# Nanobody variants against 5-hydroxyisourate hydrolase

A histidine on a strand of 5-hydroxyisourate hydrolase is the most distinctive residue of the site this nanobody is designed against. Its ring offers both a flat face for packing and nitrogens for hydrogen bonding.

Target sequence: MADGYLTTHVLDTAQGCPAAGLRIDLYRIEGESRSHLATMATNDDGRTDAPILPKEAFAVGEYELVFAAGAYLDACDTPPEAPRFLNIIPIRFGISDAEAHYHVPLLLSPFSYSTYRGS

Starting nanobody: EVQLVESGGGLVQPGGSLRLSCAASGFSISDYNMGWFRQAPGQEREFVALINVIDGSADYEDSAKGRFTISRDNAKNTVYLQMNSLKPEDTGVYFCAATNYYTNKESFWKYWGQGTQVTVSS

In silico complex, binder last:
């Protein structure tokens, strides 16, 4: 049984606060296949209430987190754009250590984002 | 307060049909994978069907394929299970449920209804 798990966190760097209510989808990637694993929204701390990939389902492989940034920005009174510069942000990454905690956060502003492997 | 309330169960003859409804309150079904489980007397609760939050695609346990159809109406915040060609083996309590995860494993399902009885006998 794998002992690792996957978490995420969204920070609104333009406002300097957690991004609450932001929808996140997780997929497993196998070659050209893309399999849905979970859908969550961030809480008031910009986190999910449970690991988006829990210990019981954790496995080595390729994954993609998909952040619904545009809908979040629309709710924040961000000046409108059609289409938005950042609407859907996909982040593809690998998990190579079945025993490790992976944390893949998003730092978000209307014109920029960053991700990294955190802790 | 989160609630799932099933209705539409009853007594039906083999070969008959029933349509189960599950009205949700306290959350939006558009944010979850929704599904149905059933429990026969003396048996573990088993997966019947789910409808995927992303694309509305459906998965079924083997014996339900071709006979049952899960669907949802987001405007009414309601999930349905159309059950056709019913068999005595389908008898049991049917539970509506919701999860953040794409899985048929009962332990990952977060919200549960009280269940509605379906009895298939001649």
């Amino acid at each position: 049984m794998a002992d690792g798990y996957l978490t995420t966190h969204v920070l609104d760097t333009a406002q300097g606060c957690p991004a609450a209510g932001l929808r996140i989808d997780l997929y497993r990637i196998e070659g050209e296949s893309r399999s849905h694993l979970a859908t969550m929204a961030t809480n008031d701390d910009g986190r999910t209430d449970a690991p988006i990939l829990p210990k019981e389902a954790f496995a080595v492989g390729e994954y993609e987190l998909v952040f619904a940034a545009g809908a979040y920005l629309d709710a924040c009174d961000t000046p409108p754009e059609a289409p938005r510069f950042l609407n859907i942000i996909p982040i593809r990454f690998g998990i190579s250590d079945a025993e490790a905690h992976y944390h893949v956060p998003l730092l978000l502003s209307p014109f920029s984002y960053s991700t990294y492997r955190g802790s | 307060e989160v609630q799932l309330v099933e209705s539409g169960g009853g007594l039906v003859q083999p070969g008959g049909s029933l349509r189960l409804s599950c009205a949700a309150s306290g959350f939006s079904i558009s944010d979850y994978n929704m599904g149905w489980f059933r429990q026969a007397p003396g048996q573990e609760r088993e997966f019947v069907a789910l409808i995927n939050v992303i694309d509305g695609s459906a998965d079924y346990e083997d014996s339900a394929k071709g006979r049952f159809t899960i669907s949802r109406d987001n405007a009414k915040n309601t999930v349905y299970l159309q059950m056709n060609s019913l068999k005595p083996e389908d008898t049991g309590v049917y539970f509506c449920a919701a999860t953040n995860y794409y899985t048929n494993k009962e332990s990952f399902w977060k919200y549960w209804g009280q269940g509605t009885q379906v009895t298939v006998s001649s």

Residues are numbered sequentially along each chain, with no antibody numbering scheme. Every structure and outcome here comes from computational prediction, and none has been confirmed by experiment.

The histidine is the target's His36. In the starting model, the nanobody's second binding loop, CDR2, meets it with a hydrogen bond from Asn52 and a close contact from Ile54. In CDR3, Asn100, Tyr101 and Tyr102 run along the target strand from Met40 to His36, while Phe108 rests against Pro54 and Glu56 in a target loop. This design is the first lead, and each candidate is built on the current lead and compared with it.

1. Aspartate 31 to serine and asparagine 33 to aspartate, both in CDR1, are together predicted to be very damaging. In the lead, Asp31 only grazes the target's Arg23 and Thr39, and Asn33 grazes its His36, yet the candidate cannot be placed reliably on the target. Moving a negative charge away from the arginine may contribute, but such faint contacts do not explain so large a loss.

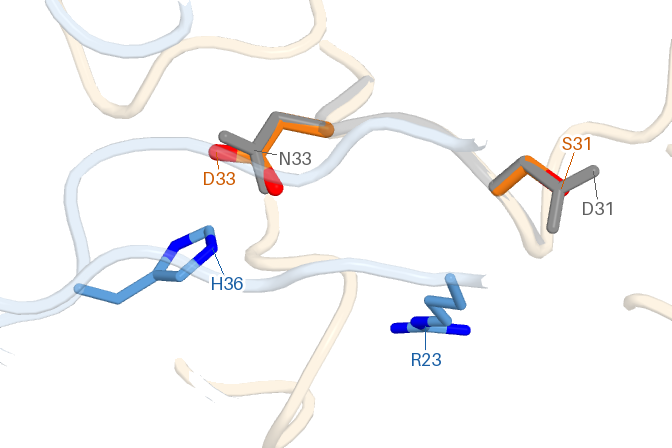
Aspartate 31 to serine and asparagine 33 to aspartate are laid onto the lead's pose, with old side chains gray, new ones orange, and target Arg23 and His36 blue. Each close-up shows one of several predicted models, with close polar atoms joined by dashes; the discussion ignores those that don't recur across predictions.

2. With aspartate 31 to histidine in CDR1 and isoleucine 54 to leucine in CDR2, the nanobody is predicted to bind worse. His31 still brushes the target's Thr39 but no longer its Arg23. Leu54 keeps the isoleucine's contacts with target Asp25 and His36 and adds Tyr27, while the nanobody's Asn52 loses its hydrogen bond to His36. The wider packing apparently does not offset what is lost, though either change could be responsible.

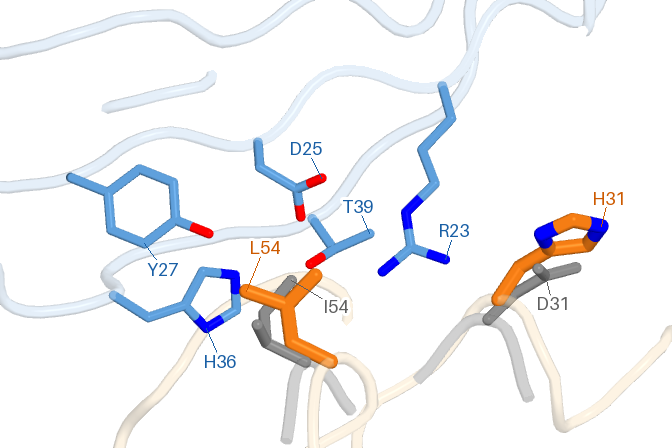
Isoleucine 54 to leucine and aspartate 31 to histidine appear with target Arg23, Asp25, Tyr27, His36 and Thr39.

3. Tyrosine 101 to valine, in CDR3, comes out far behind in the prediction. The tyrosine lies against the target's Ala38, Met40 and Pro54 and hydrogen-bonds to the backbone of its Pro51, linking strand and loop. With valine, no dependable complex emerges. A short side chain with neither ring nor hydroxyl probably cannot span the same space.

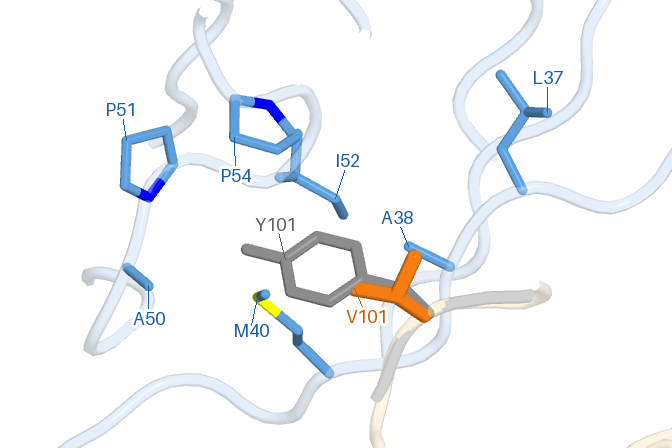
Tyrosine 101 to valine is overlaid on the lead's pose among target Ala38, Met40, Pro51 and Pro54.

4. Pairing asparagine 52 to tyrosine in CDR2 with tyrosine 102 to tryptophan in CDR3 is predicted to be very harmful. Both original residues meet the target's His36, Asn52 by a hydrogen bond and Tyr102 by packing, and Tyr102 also pairs its backbone with target Leu37. The candidate's position on the target is uncertain. Enlarging both side chains may crowd the histidine, but their effects cannot be separated.

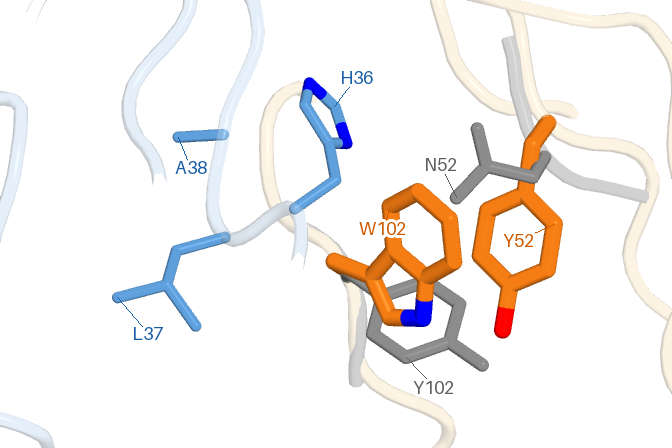
Tyrosine 102 to tryptophan and asparagine 52 to tyrosine are shown beside target His36, Leu37 and Ala38.

5. The candidate carrying isoleucine 54 to glycine is predicted to bind far worse. Glycine removes the side chain that sits against the target's Asp25 and His36, and the model no longer settles on a bound arrangement. The lost packing is a likely cause, and glycine's flexibility may also loosen CDR2.

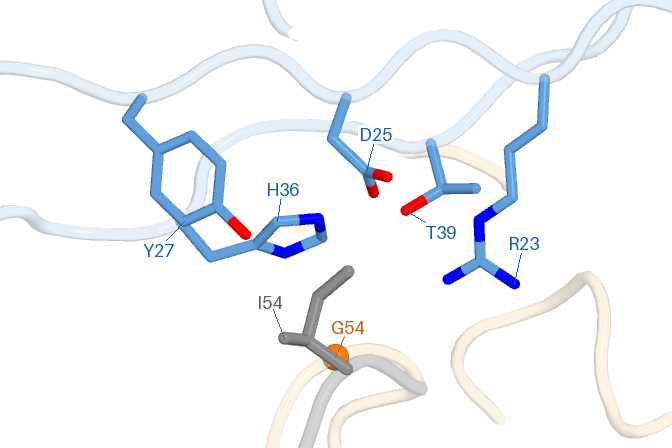
Isoleucine 54 to glycine is seen with target Arg23, Asp25, Tyr27, His36 and Thr39.

6. Neighboring CDR3 changes, asparagine 100 to serine and tyrosine 101 to leucine, are predicted to be severely damaging. Asn100 holds the backbone of the target's Thr39 through both its main chain and its side chain, and leans on target Met40. The candidate has no trustworthy placement. Serine may be too short to replace the amide, and leucine cannot supply the tyrosine's hydrogen bond to target Pro51, so both could contribute.

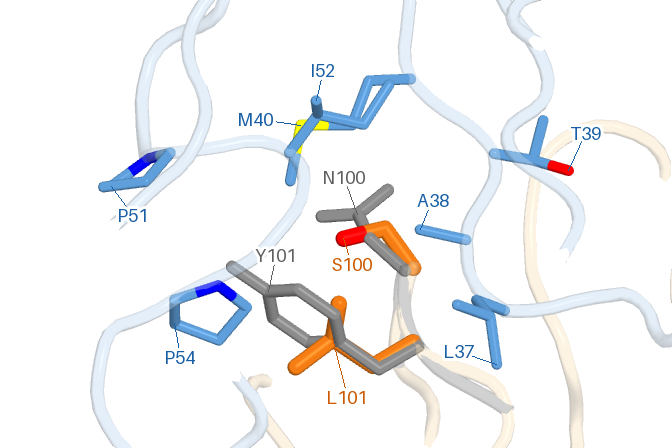
Tyrosine 101 to leucine and asparagine 100 to serine are laid onto the lead's pose near target Thr39, Met40, Pro51 and Pro54.

7. Valine 53 to tyrosine in CDR2, combined with tyrosine 101 to histidine, falls far behind in the prediction. Val53 lies at the fringe of the target's Arg23, His36 and Thr39, and the new complex is too uncertain for its contacts to be read. Histidine keeps a ring at position 101 but has less reach than tyrosine, while the added bulk at 53 could be a problem of its own.

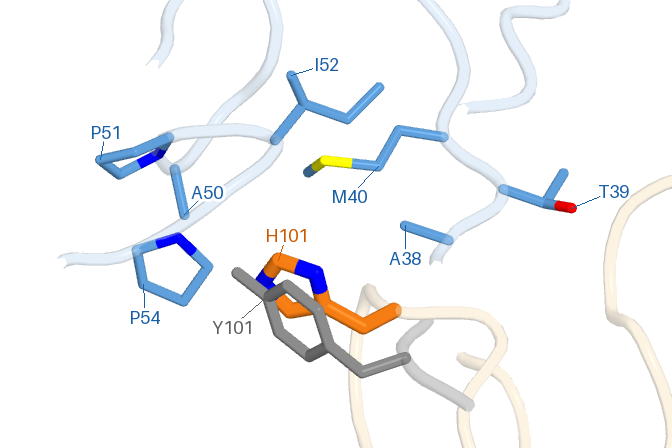
Tyrosine 101 to histidine appears among target Ala38, Met40, Pro51 and Pro54.

8. Tyrosine 102 to serine is predicted to be advantageous, and this candidate becomes the current lead. Serine keeps the backbone pairing and packing with the target's Leu37. Where the tyrosine lay against target His36, serine hydrogen-bonds to both the histidine's side chain and its backbone, although the nanobody's Asn52 gives up its own bond to that residue. A hydroxyl held close to the main chain seems to suit this stretch of strand better than a large ring does.

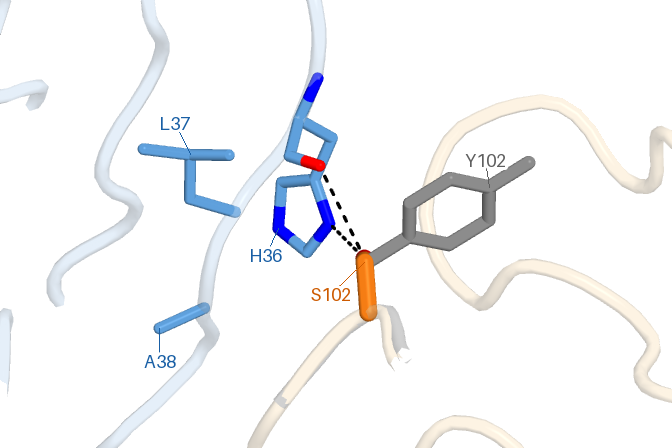
Tyrosine 102 to serine is shown beside target His36, Leu37 and Ala38.

9. Glutamate 106 to leucine, farther along CDR3, is predicted to be tolerated, with about the same result as the current lead. Neither side chain makes lasting contact with the target, which fits the lack of response to losing a charge. The lead keeps its glutamate.

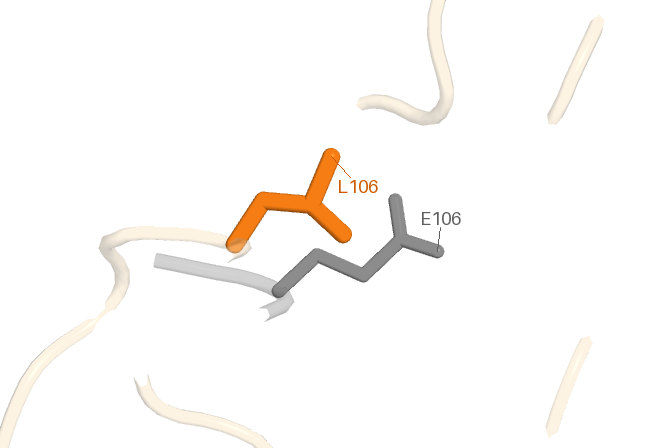
Glutamate 106 to leucine is shown, with no target residue close enough to draw.

10. A candidate with valine 53 to proline and asparagine 100 to glutamine is predicted to bind worse. In the current lead Val53 rests against the target's Thr39, whereas proline only skims that residue and Arg23. Gln100 retains the main-chain pairing with target Thr39 and the contact with Met40, but loses the side-chain hydrogen bond, perhaps because it is too long. Elsewhere in the nanobody, Asn52 regains its bond to target His36 and Ile54 settles against target Asp25, without making up the difference.

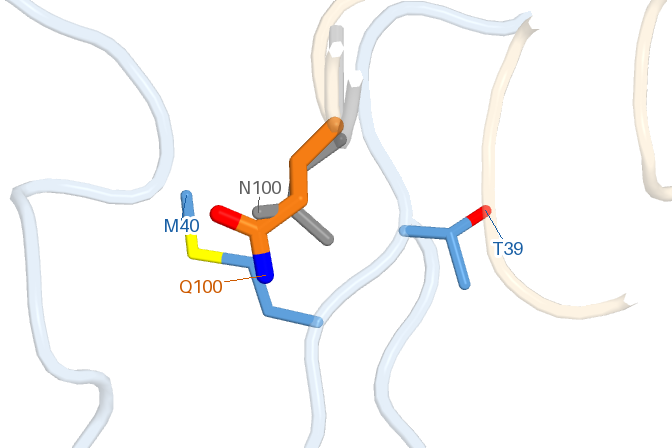
Asparagine 100 to glutamine appears next to target Thr39 and Met40.

11. Tryptophan 109 to phenylalanine, in CDR3, comes out about level in the prediction. Neither ring consistently touches the target, so the smaller one appears harmless. The current lead stays as it is.

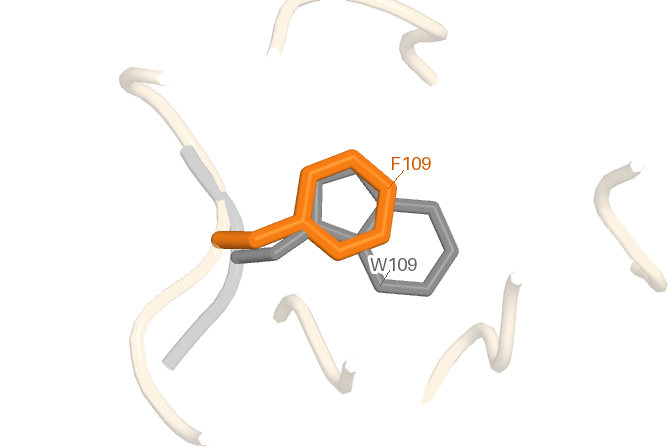
Tryptophan 109 to phenylalanine is pictured with no target residue in drawing range.

12. Tyrosine 101 to methionine together with serine 102 to arginine is predicted to be very harmful. No convincing bound structure results. Methionine is hydrophobic but lacks the hydroxyl to bond with the target's Pro51, and arginine carries its polar group much farther out than the serine that engages target His36. Either mismatch could unsettle the interface.

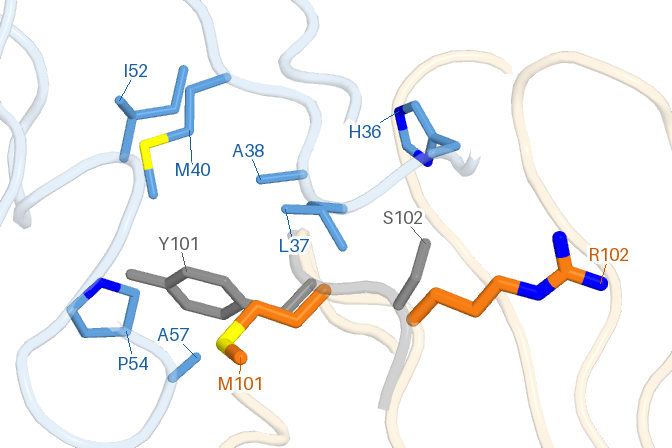
Tyrosine 101 to methionine and serine 102 to arginine are overlaid on the lead's pose with target His36, Leu37, Met40 and Pro54.

13. Combining tyrosine 101 to valine with serine 102 to threonine leaves the candidate far behind in the prediction. The lead's contacts along the target strand give way to an uncertain placement. Threonine preserves a hydroxyl, but valine alone was enough for a large loss in candidate 3, so this says little about threonine at position 102.

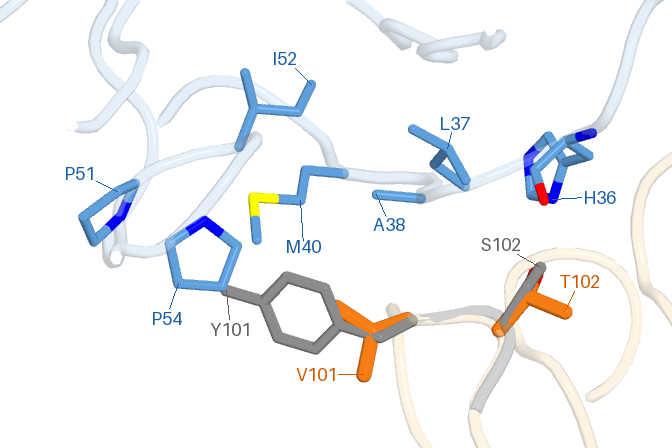
Tyrosine 101 to valine and serine 102 to threonine are laid onto the lead's pose near target His36, Leu37, Met40 and Pro51.

14. With asparagine 52 to glutamine and serine 102 to glutamine, the nanobody is predicted to bind much worse. Gln102 keeps the backbone pairing and packing with the target's Leu37 but loses serine's hydrogen bonds to His36. Gln52 lacks even the asparagine's light touch on that histidine, and the lead's salt bridge from Asp31 to target Arg23 also disappears. Backbone pairing seems insufficient without the surrounding polar contacts, though neither change is tested alone.

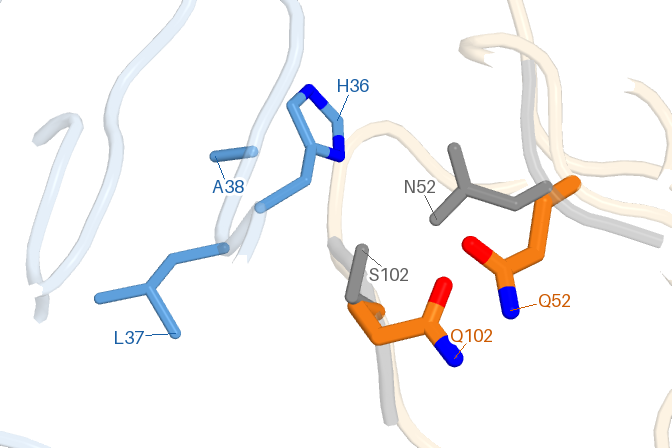
Serine 102 to glutamine and asparagine 52 to glutamine are seen with target His36, Leu37 and Ala38.

15. Tyrosine 101 to isoleucine is predicted to be highly damaging. In this lead the tyrosine still spans the target's Ala38, Met40, Pro51 and Pro54, and without it the model cannot position the nanobody with any certainty. As with valine, a branched hydrocarbon is a poor substitute, suggesting that the site needs reach, a flat shape or a hydrogen bond as well as hydrophobicity.

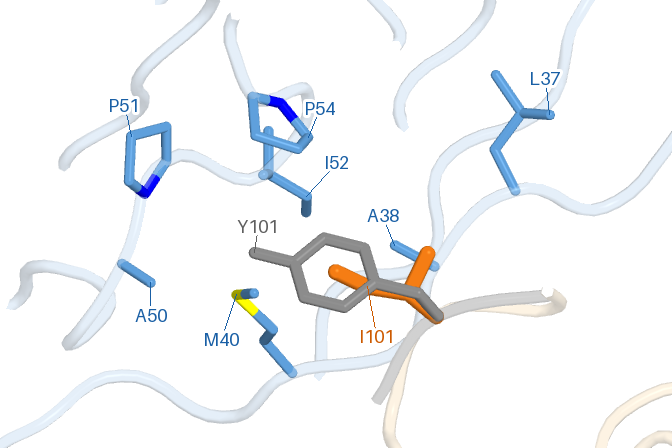
Tyrosine 101 to isoleucine is overlaid on the lead's pose among target Ala38, Met40, Pro51 and Pro54.

16. Asparagine 104 to glycine and glutamate 106 to leucine, both in CDR3, are together predicted to be helpful, and both pass into the current lead. Neither position has a stable target contact before or after, so contacts do not explain the gain. Leucine alone made little difference in candidate 9, which points to the glycine or the combination. Glycine allows unusual backbone angles and might ease the loop into its bound shape.

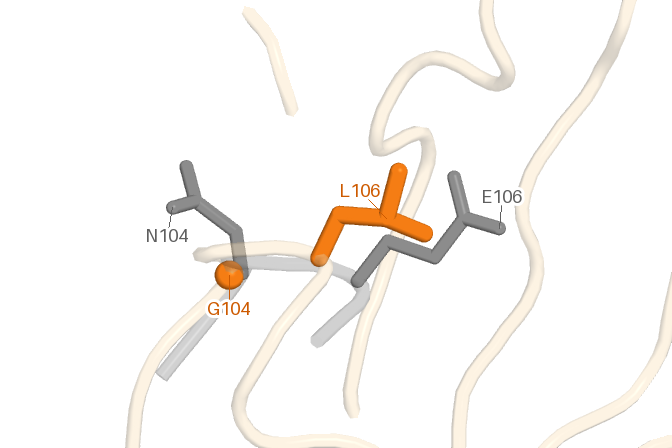
Asparagine 104 to glycine and glutamate 106 to leucine appear with no target residue near enough to draw.

17. Threonine 103 to aspartate with tryptophan 109 to phenylalanine comes out ahead in the prediction, and the current lead takes on both. These CDR3 positions make no persistent contact with the target in either design, leaving the cause unclear. Phenylalanine alone was neutral in candidate 11, on an earlier lead, so the aspartate may matter, but it is never tested separately.

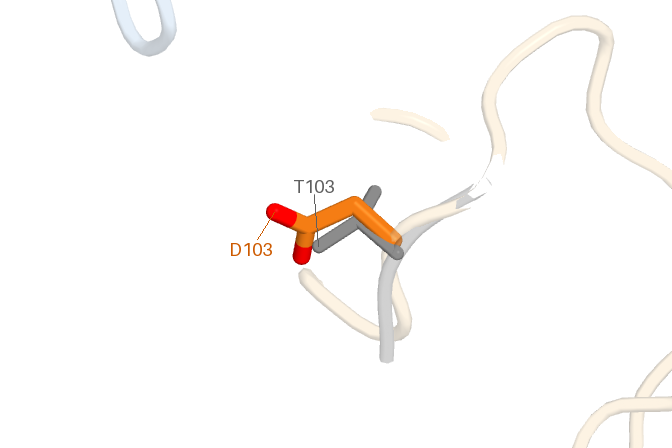
Threonine 103 to aspartate is shown, with the target too distant for any of its residues to be drawn.

18. Aspartate 31 to glutamate is predicted to be harmless but no real improvement, so the lead keeps its aspartate. Asp31 forms a salt bridge with the target's Arg23, whereas the longer glutamate merely brushes its Thr39. Losing the bridge at no clear cost suggests that it contributes little, at least while a negative charge stays nearby.

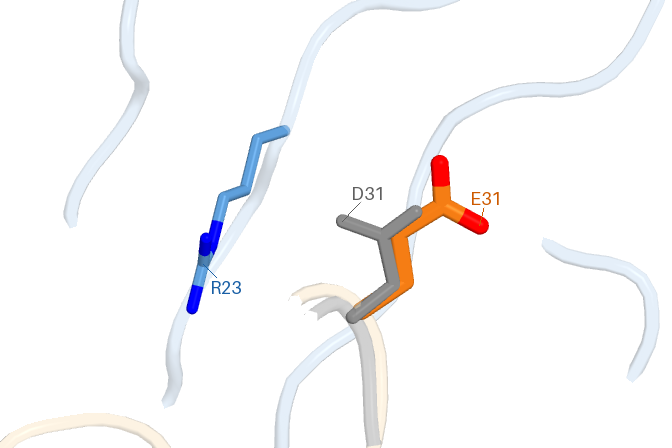
Aspartate 31 to glutamate appears beside target Arg23.

The best design overall is candidate 17, which is predicted to bind far better than the start and has a confidently modelled interface. It carries tyrosine 102 to serine, threonine 103 to aspartate, asparagine 104 to glycine, glutamate 106 to leucine and tryptophan 109 to phenylalanine, all in CDR3.

Final nanobody: EVQLVESGGGLVQPGGSLRLSCAASGFSISDYNMGWFRQAPGQEREFVALINVIDGSADYEDSAKGRFTISRDNAKNTVYLQMNSLKPEDTGVYFCAATNYSDGKLSFFKYWGQGTQVTVSS

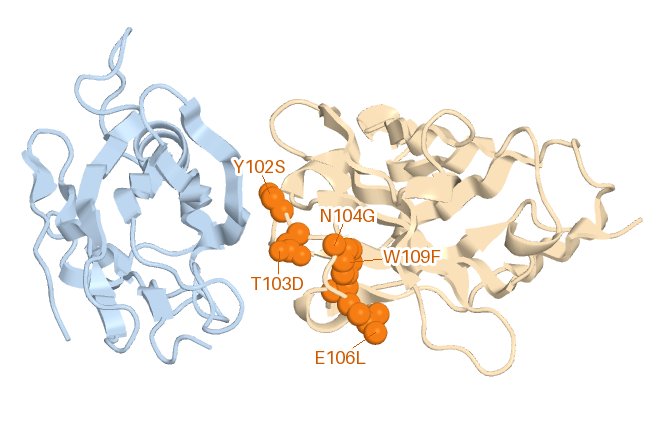
The whole final complex is shown with the target pale blue, the nanobody pale orange, and side chains that differ from the start as orange spheres.

For this target, the predictions favor a binder whose CDR3 pairs backbone to backbone with the strand at Leu37 and Thr39, with well-matched side chains at binder positions 100 to 102. At 100 they favor asparagine, whose short amide reaches the target's Thr39 backbone. At 101 they favor tyrosine, which covers target Ala38, Met40 and Pro54 and bonds to Pro51. At 102 they favor serine, whose small hydroxyl side chain engages target His36.

Around that core, the favored binder keeps a hydrogen bond from Asn52 and hydrophobic packing from Ile54 on the same histidine, with Val53 against target Thr39. Its Phe108 lies on target Pro54 and Glu56, although no candidate tests that position. Either acidic residue serves at binder position 31, and CDR3 positions outside the contact surface are also worth varying.

The clearest things to avoid in the binder are valine or isoleucine at 101 and glycine at 54, each predicted to be very damaging on its own. Longer replacements for Asn52, Asn100 and Ser102 also look unfavorable, though that evidence comes mostly from paired changes. Overall, the predictions favor short polar side chains close to the target strand, flanking a tyrosine that reaches across to the loop.